Designing a minibinder against a SocA-like Panacea domain

How can a small protein cover a long surface where hydrocarbon and charge lie side by side? The target, an antitoxin SocA-like Panacea domain-containing protein from Alphaproteobacteria, poses this problem. Its nonpolar patches invite burial, but polar groups buried with them need partners to replace lost water.

Target sequence: MADARIVANKFLELAQDDARGLTPMQVLKLVYIAHGWSLGIHGRPLIEQSVQAWQYGPVIPDLYHAMKGFGGGFVAGYLPSRAYETPDRLTGQEARLIEDVYRLYGHMTGIQLSRITHAENTPWSMTYEPGSSGEVIPADLIAEHYRRLAEERAPRAHA

The starting binder has 88 residues, with an N-terminal loop and three helices: VDLYAGVSDVMSPEEREEYRRRRRERRRRGEGAASAASAADQRAFNAEYVRQGGEDATEADLREERRLLLRPIDAFARIYRRFFGDDR

The two are predicted to dock like this:
Amino acid sequence: MADARIVANKFLELAQDDARGLTPMQVLKLVYIAHGWSLGIHGRPLIEQSVQAWQYGPVIPDLYHAMKGFGGGFVAGYLPSRAYETPDRLTGQEARLIEDVYRLYGHMTGIQLSRITHAENTPWSMTYEPGSSGEVIPADLIAEHYRRLAEERAPRAHA
Amino acid sequence: VDLYAGVSDVMSPEEREEYRRRRRERRRRGEGAASAASAADQRAFNAEYVRQGGEDATEADLREERRLLLRPIDAFARIYRRFFGDDR
Repeated sequence: MADARIVANKFLELAQDDARGLTPMQVLKLVYIAHGWSLGIHGRPLIEQSVQAWQYGPVIPDLYHAMKGFGGGFVAGYLPSRAYETPDRLTGQEARLIEDVYRLYGHMTGIQLSRITHAENTPWSMTYEPGSSGEVIPADLIAEHYRRLAEERAPRAHA
Repeated sequence: VDLYAGVSDVMSPEEREEYRRRRRERRRRGEGAASAASAADQRAFNAEYVRQGGEDATEADLREERRLLLRPIDAFARIYRRFFGDDR
């Protein structure tokens, strides 16, 4: 489990190695999705922060606040973190999960990532009420959603 | 276009309604209330989403998003299948 900015910086590093930029909305949603898969697959939170249900999907408020100045442009450089404490906080399991998320989701736009995370039948849709933005999305809803996605889509072999 | 139609059986309708009911109950009692995000931050995020055309999805956009959604789900299911109890 790590500060969300550490996870964000890992995505930015992967994008830089891939000669690409990521927008704030992309970074925000990629971090949420990685947190979701960590909860669903490993039973462990990836990030330390809570996730809130905003009008257009799940948001990690402290992470968004750190990136909002870039608007729709690419996030320039790495987000501020405690370098002597935080770059070494990702375990091999965490880093591998983030790499898989980047590889499989990283070419989707911020709008696409936002839409798939605030559709019906998502943890967001179970939490968000019009006129009541900012409610914390329970980790159990997130974990159940991602566990069911993988479990029910996995091919089954019958001998 | 329902992005998650046929992707998985999430909570049953009864389970979803019971969960929403319990959540509304907690709100009325003030339990589980979160710190409000800055209203300015929420407005900035929403304005950027609208500026990028997020509210103007076409049927074709939604079909493409469903296609883009299904590939990573299937890949995660394959890569991590040992965590789900069935031998595959």

All structures and effects here are computed: a prediction model's score decides each outcome, with no assay behind it. Each trial makes two changes to the incumbent, the best binder so far.

Trial 1 is Y80L/D86L. In helix 3, Y80 lies against target I41 and H42 and hydrogen-bonds to target D100, while D86 has no steady partner. The pair ranks higher and becomes the incumbent. L80 keeps target I41 and reaches A150 and E151, whereas L86 stays unengaged. Leucine may fit better between these target helices, though its effect is not isolated.

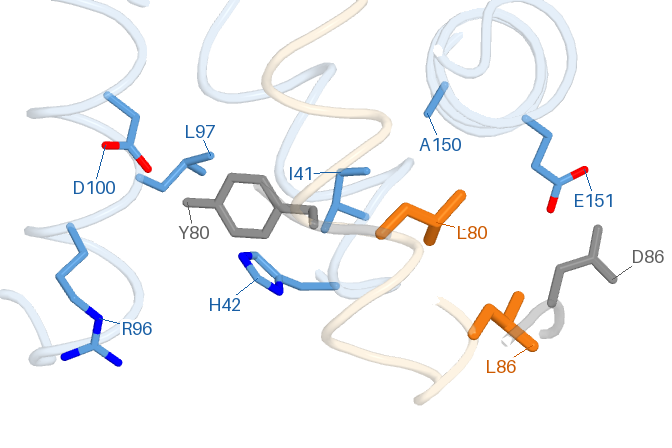
Y80L/D86L with target I41, H42, D100, A150 and E151; old side chains are gray, new ones orange and target residues blue. These views use one predicted model apiece and draw its polar contacts as dashes; the text counts only contacts that most of the models share.

Trial 2 tests Q42D/F45W in helix 2. Q42 touches target W54 and hydrogen-bonds to S133. F45 sits among target M25, L28, W54 and Y64, its backbone bonding to Y64. The changes are predicted to weaken binding. D42 adds a bond to the target's Q55 backbone, and W45 reaches V59 but loses the Y64 bond. Extra contacts need not mean a better fit.

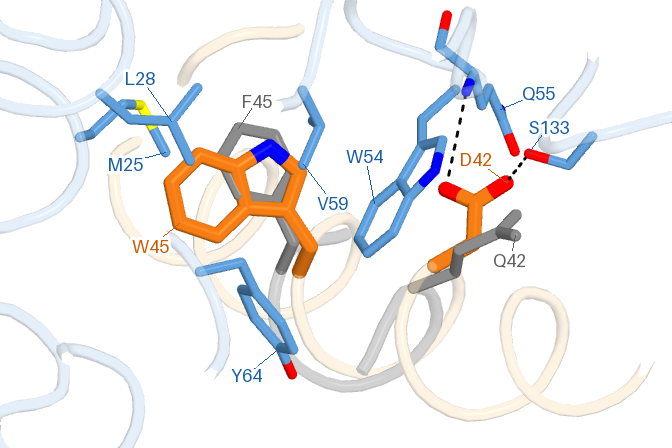
Q42D/F45W with target M25, L28, W54, Q55, Y64 and S133.

Trial 3 combines F45W, in that same pocket, with A57P, where a loop alanine rests on target R115. This variant ranks far lower. The binder shifts, P57 meets target H118 and A119, and the N-terminal loop loses contacts with target I116. Proline's restricted backbone may redirect the connection between helices.

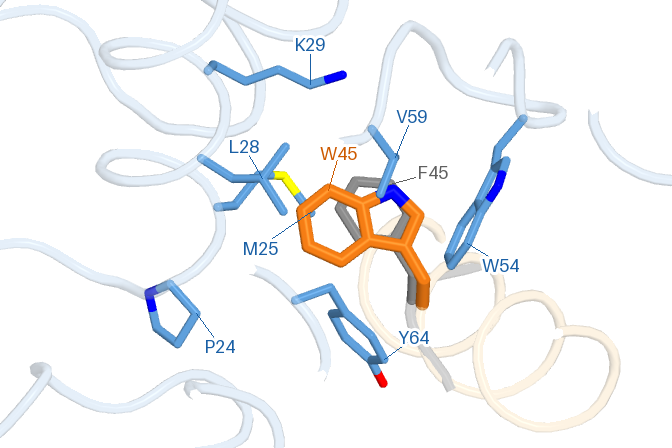
F45W with target M25, L28, W54, V59 and Y64.

Trial 4 makes E65Q/A77I in helix 3. E65 lies along target Q112 and forms a salt bridge with R115; A77 touches target A150. By the model, binding is much less likely. Q65 keeps its neighbors but loses the bridge, and I77 adds target W37 and A154. Lost charge pairing or crowding could be responsible.

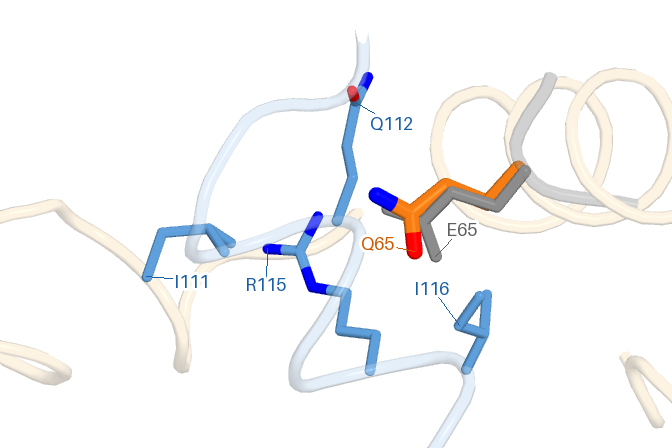
E65Q with target I111, Q112, R115 and I116.

Trial 5 is V10L/D41K. Loop residue V10 contacts target M126, E144 and H145. D41, in helix 2, touches target Y64, hydrogen-bonds to H65 and pairs with K68. The result is far inferior by the score. In a shifted pose, L10 meets target R148 and K41 only grazes W54. Placing a positive charge beside the target's lysine is a plausible cause.

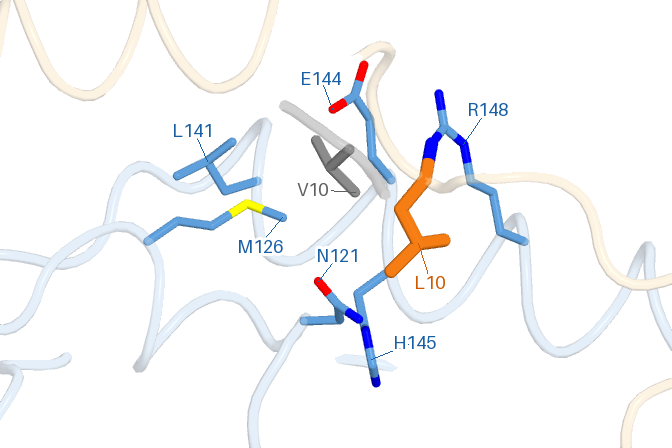
V10L with target N121, M126, E144, H145 and R148.

Trial 6 introduces R24L/I73V. R24 in helix 1 bridges to target E129, and I73 in helix 3 leans on target L149 and R153. The design ranks lower. V73 retains both neighbors, but L24 finds no lasting partner, and other polar links from helix 1 disappear. That helix probably benefits from charge facing this acidic loop.

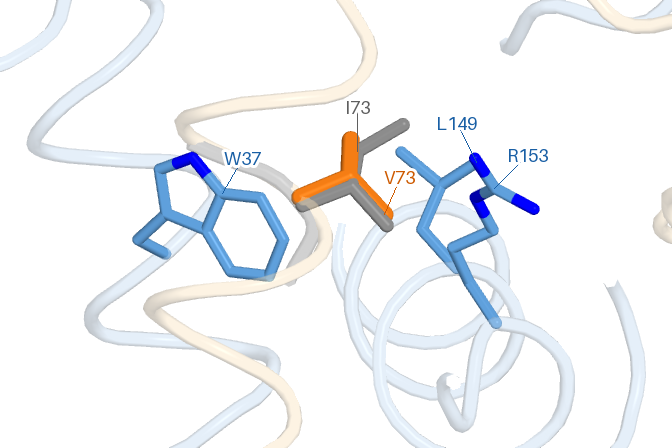
I73V with target W37, L149 and R153.

Trial 7 applies Q52A/G54E. Q52 in helix 2 touches target I111, and the backbone of loop residue G54 bonds to target R115. The pair is predicted to impair binding severely. The model cannot place the binder reliably, so contacts offer no explanation. Glycine may allow a turn that glutamate resists.

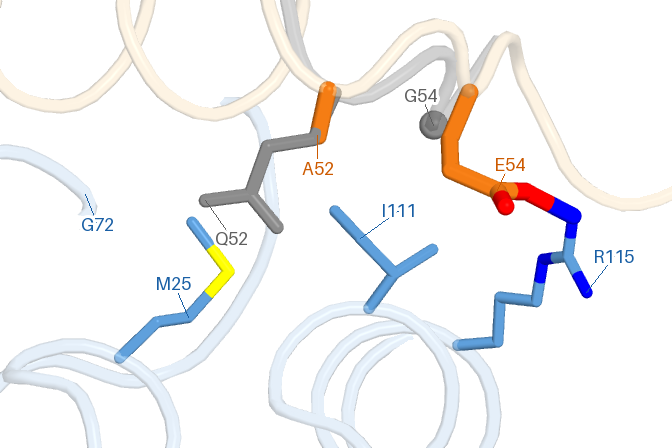
Q52A/G54E with target M25, G72, I111 and R115.

Trial 8 is S8D/L80T. Loop residue S8 bonds to target E152 through both backbone and side chain, while L80 contacts target I41, A150 and E151. The incumbent remains superior by the score. D8 puts negative charge near target E152, and T80 only brushes I41 and A150. Both repulsion and poorer nonpolar filling may contribute.

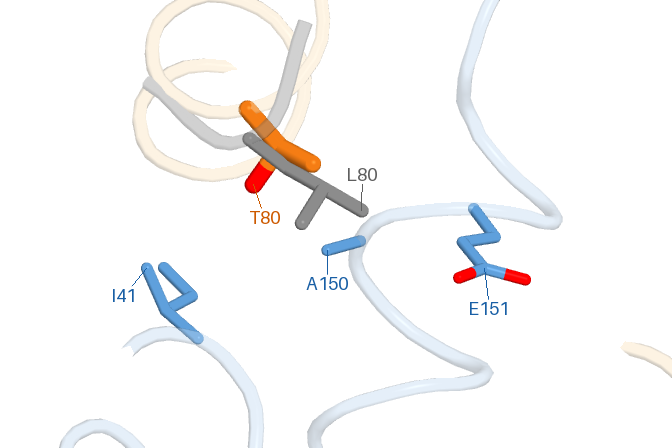
L80T with target I41, A150 and E151.

Trial 9 tries N46Y/L62F. N46 in helix 2 hydrogen-bonds to target Q55 and touches Y56; L62 in helix 3 scarcely reaches target R115. Binding becomes less likely, by the model. Y46 keeps both neighbors without the hydrogen bond, and F62 settles against target R115. The added aromatic surface apparently fails to repay the lost bond and V7's lost contacts.

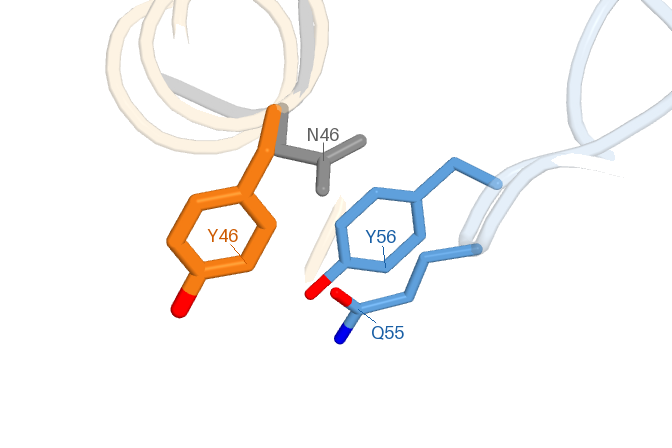
N46Y with target Q55 and Y56.

Trial 10 makes Y4M/L62E. Besides altering the marginal L62, it replaces a loop tyrosine that bonds to the target's I116 backbone and nestles among I116, A119, T122, H145 and L149. It ranks much lower. The pose moves, and neither new residue holds a steady contact. Tyrosine likely anchors the loop with a ring and hydroxyl that methionine lacks.

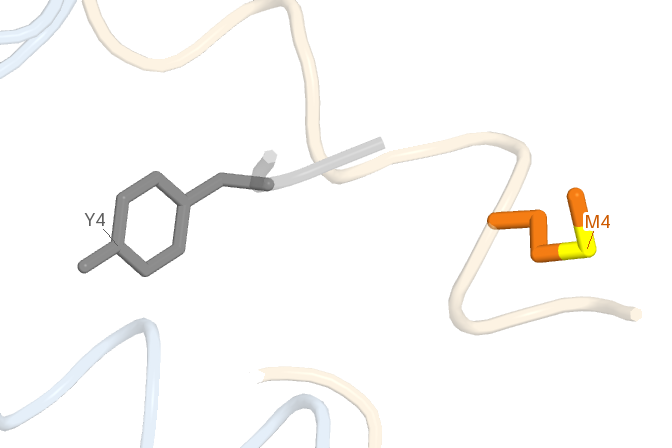
Y4M, with the old binder laid onto the new pose and no target residue close enough to draw.

Trial 11 tests V7N/A75W. Loop residue V7 contacts target R148 and L149, its backbone bonding to N121; A75 in helix 3 touches target L104. A large weakening of binding is predicted. W75 still meets target L104, but N7 hardly reaches L149, and binder L3 and Y4 lose contacts. A polar amide may suit this nonpolar spot poorly.

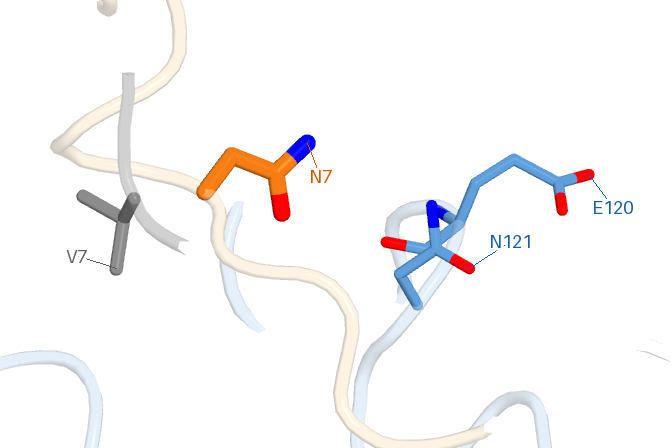
V7N with target E120 and N121, the old binder laid onto the new pose.

Trial 12 is D9P/V10L. Loop residue D9 bonds to target N121 and, through its backbone, R148; V10 contacts target M126, E144 and H145. The pair is predicted to strengthen binding and becomes the incumbent. P9 keeps the R148 bond. L10 adds target T122, P123 and a backbone bond to N121, while S8 gains backbone bonds to N121 and R148. Proline may preorganize the loop as leucine fills more space. Since V10L also appeared in trial 5, its value may depend on its companion.

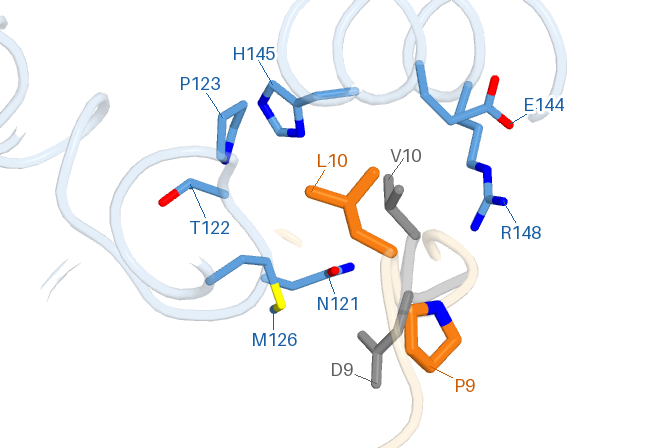
D9P/V10L with target N121, T122, P123, M126, H145 and R148.

Trial 13 brings E48K/Q52M to helix 2, where E48 bonds to the target's G72 backbone and Q52 touches target I111. The variant is far less likely to bind, by the model. K48 bonds to the target's G71 backbone instead, M52 keeps I111, and binder D41 loses its packing against target K68. These small differences do not explain so large a drop.

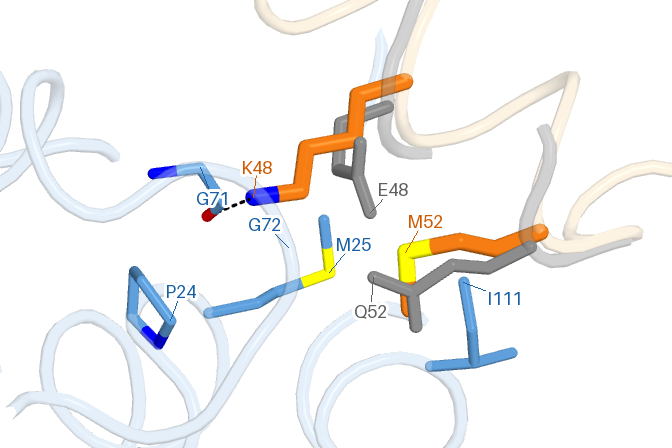
E48K/Q52M with target M25, G71, G72 and I111.

Trial 14 pairs F45W with F84R. F45 occupies its pocket, here including target V59, and F84 in helix 3 has no steady partner. The ranking is essentially unchanged, so the incumbent stays. W45 keeps the pocket but drops the Y64 bond. R84 bridges to target E151 while approaching the positive R147, effects that may cancel. Tryptophan thus seems tolerable at 45.

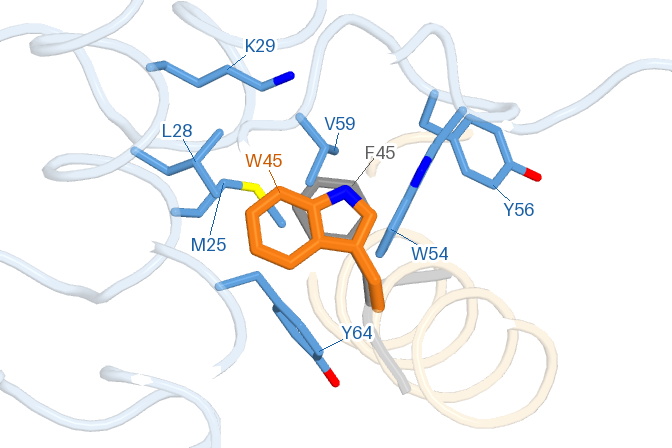
F45W with target M25, L28, W54, V59 and Y64.

Trial 15 makes S8A/L10F. S8 bonds to target N121, R148 and E152, and L10 spans target T122, P123, M126, E144 and H145. The design is inferior by the score. A8 retains only a faint touch on target E152; F10 loses T122, P123 and the backbone bond to N121. A missing hydroxyl or an oversized ring could unsettle the loop.

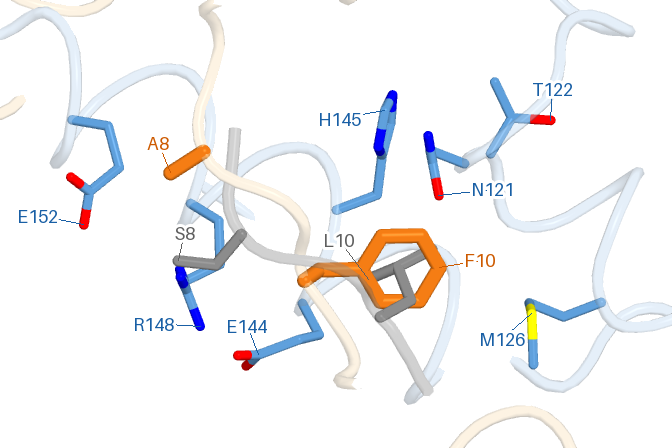
S8A/L10F with target N121, T122, M126, H145, R148 and E152.

Trial 16 repeats Q42D/F45W on the current incumbent, where Q42 still contacts target W54 and S133 and F45 holds its pocket. Again it ranks lower. D42 keeps both partners, and W45 again loses the Y64 bond. Given trial 14, suspicion falls on aspartate, though F84R could have masked a cost of tryptophan.

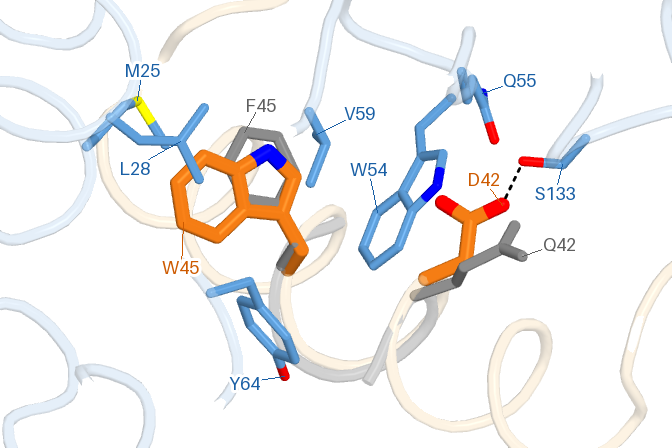
Q42D/F45W with target M25, L28, W54, Q55, Y64 and S133.

The best design comes from trial 12 and carries D9P/V10L/Y80L/D86L. It ranks higher than the start, with a confidently predicted interface: VDLYAGVSPLMSPEEREEYRRRRRERRRRGEGAASAASAADQRAFNAEYVRQGGEDATEADLREERRLLLRPIDAFARILRRFFGLDR

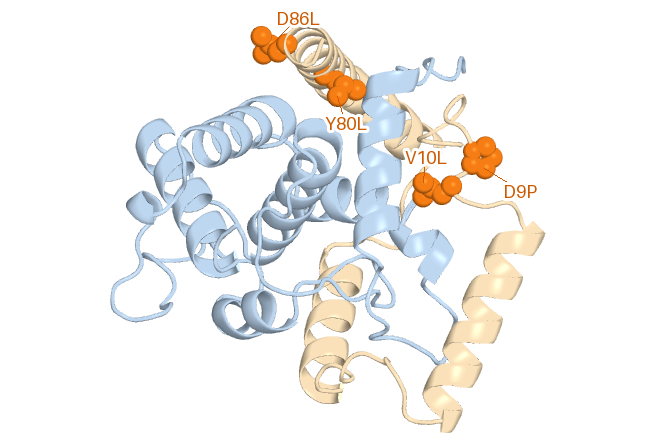
The final complex, with the target pale blue, the binder pale orange and side chains that differ from the start as orange spheres.

What does this target want? Since changes came in pairs, individual preferences are inferences. In the binder's N-terminal loop, the predictions favor tyrosine at 4, nonpolar valine at 7, serine at 8, and proline followed by leucine at 9 and 10, following the target's N121, H145, R148 and E152. They favor phenylalanine at 45 beside target M25, W54 and Y64, and leucine at 80 between target I41 and A150.

Around these anchors, they favor complementary polar groups: binder D41 opposite target K68, E65 opposite R115, R24 opposite E129, and N46 bonding to Q55. They favor keeping Q42, E48, Q52, G54 and A57, and avoiding like charges face to face, proline at 57, and added bulk that costs a hydrogen bond.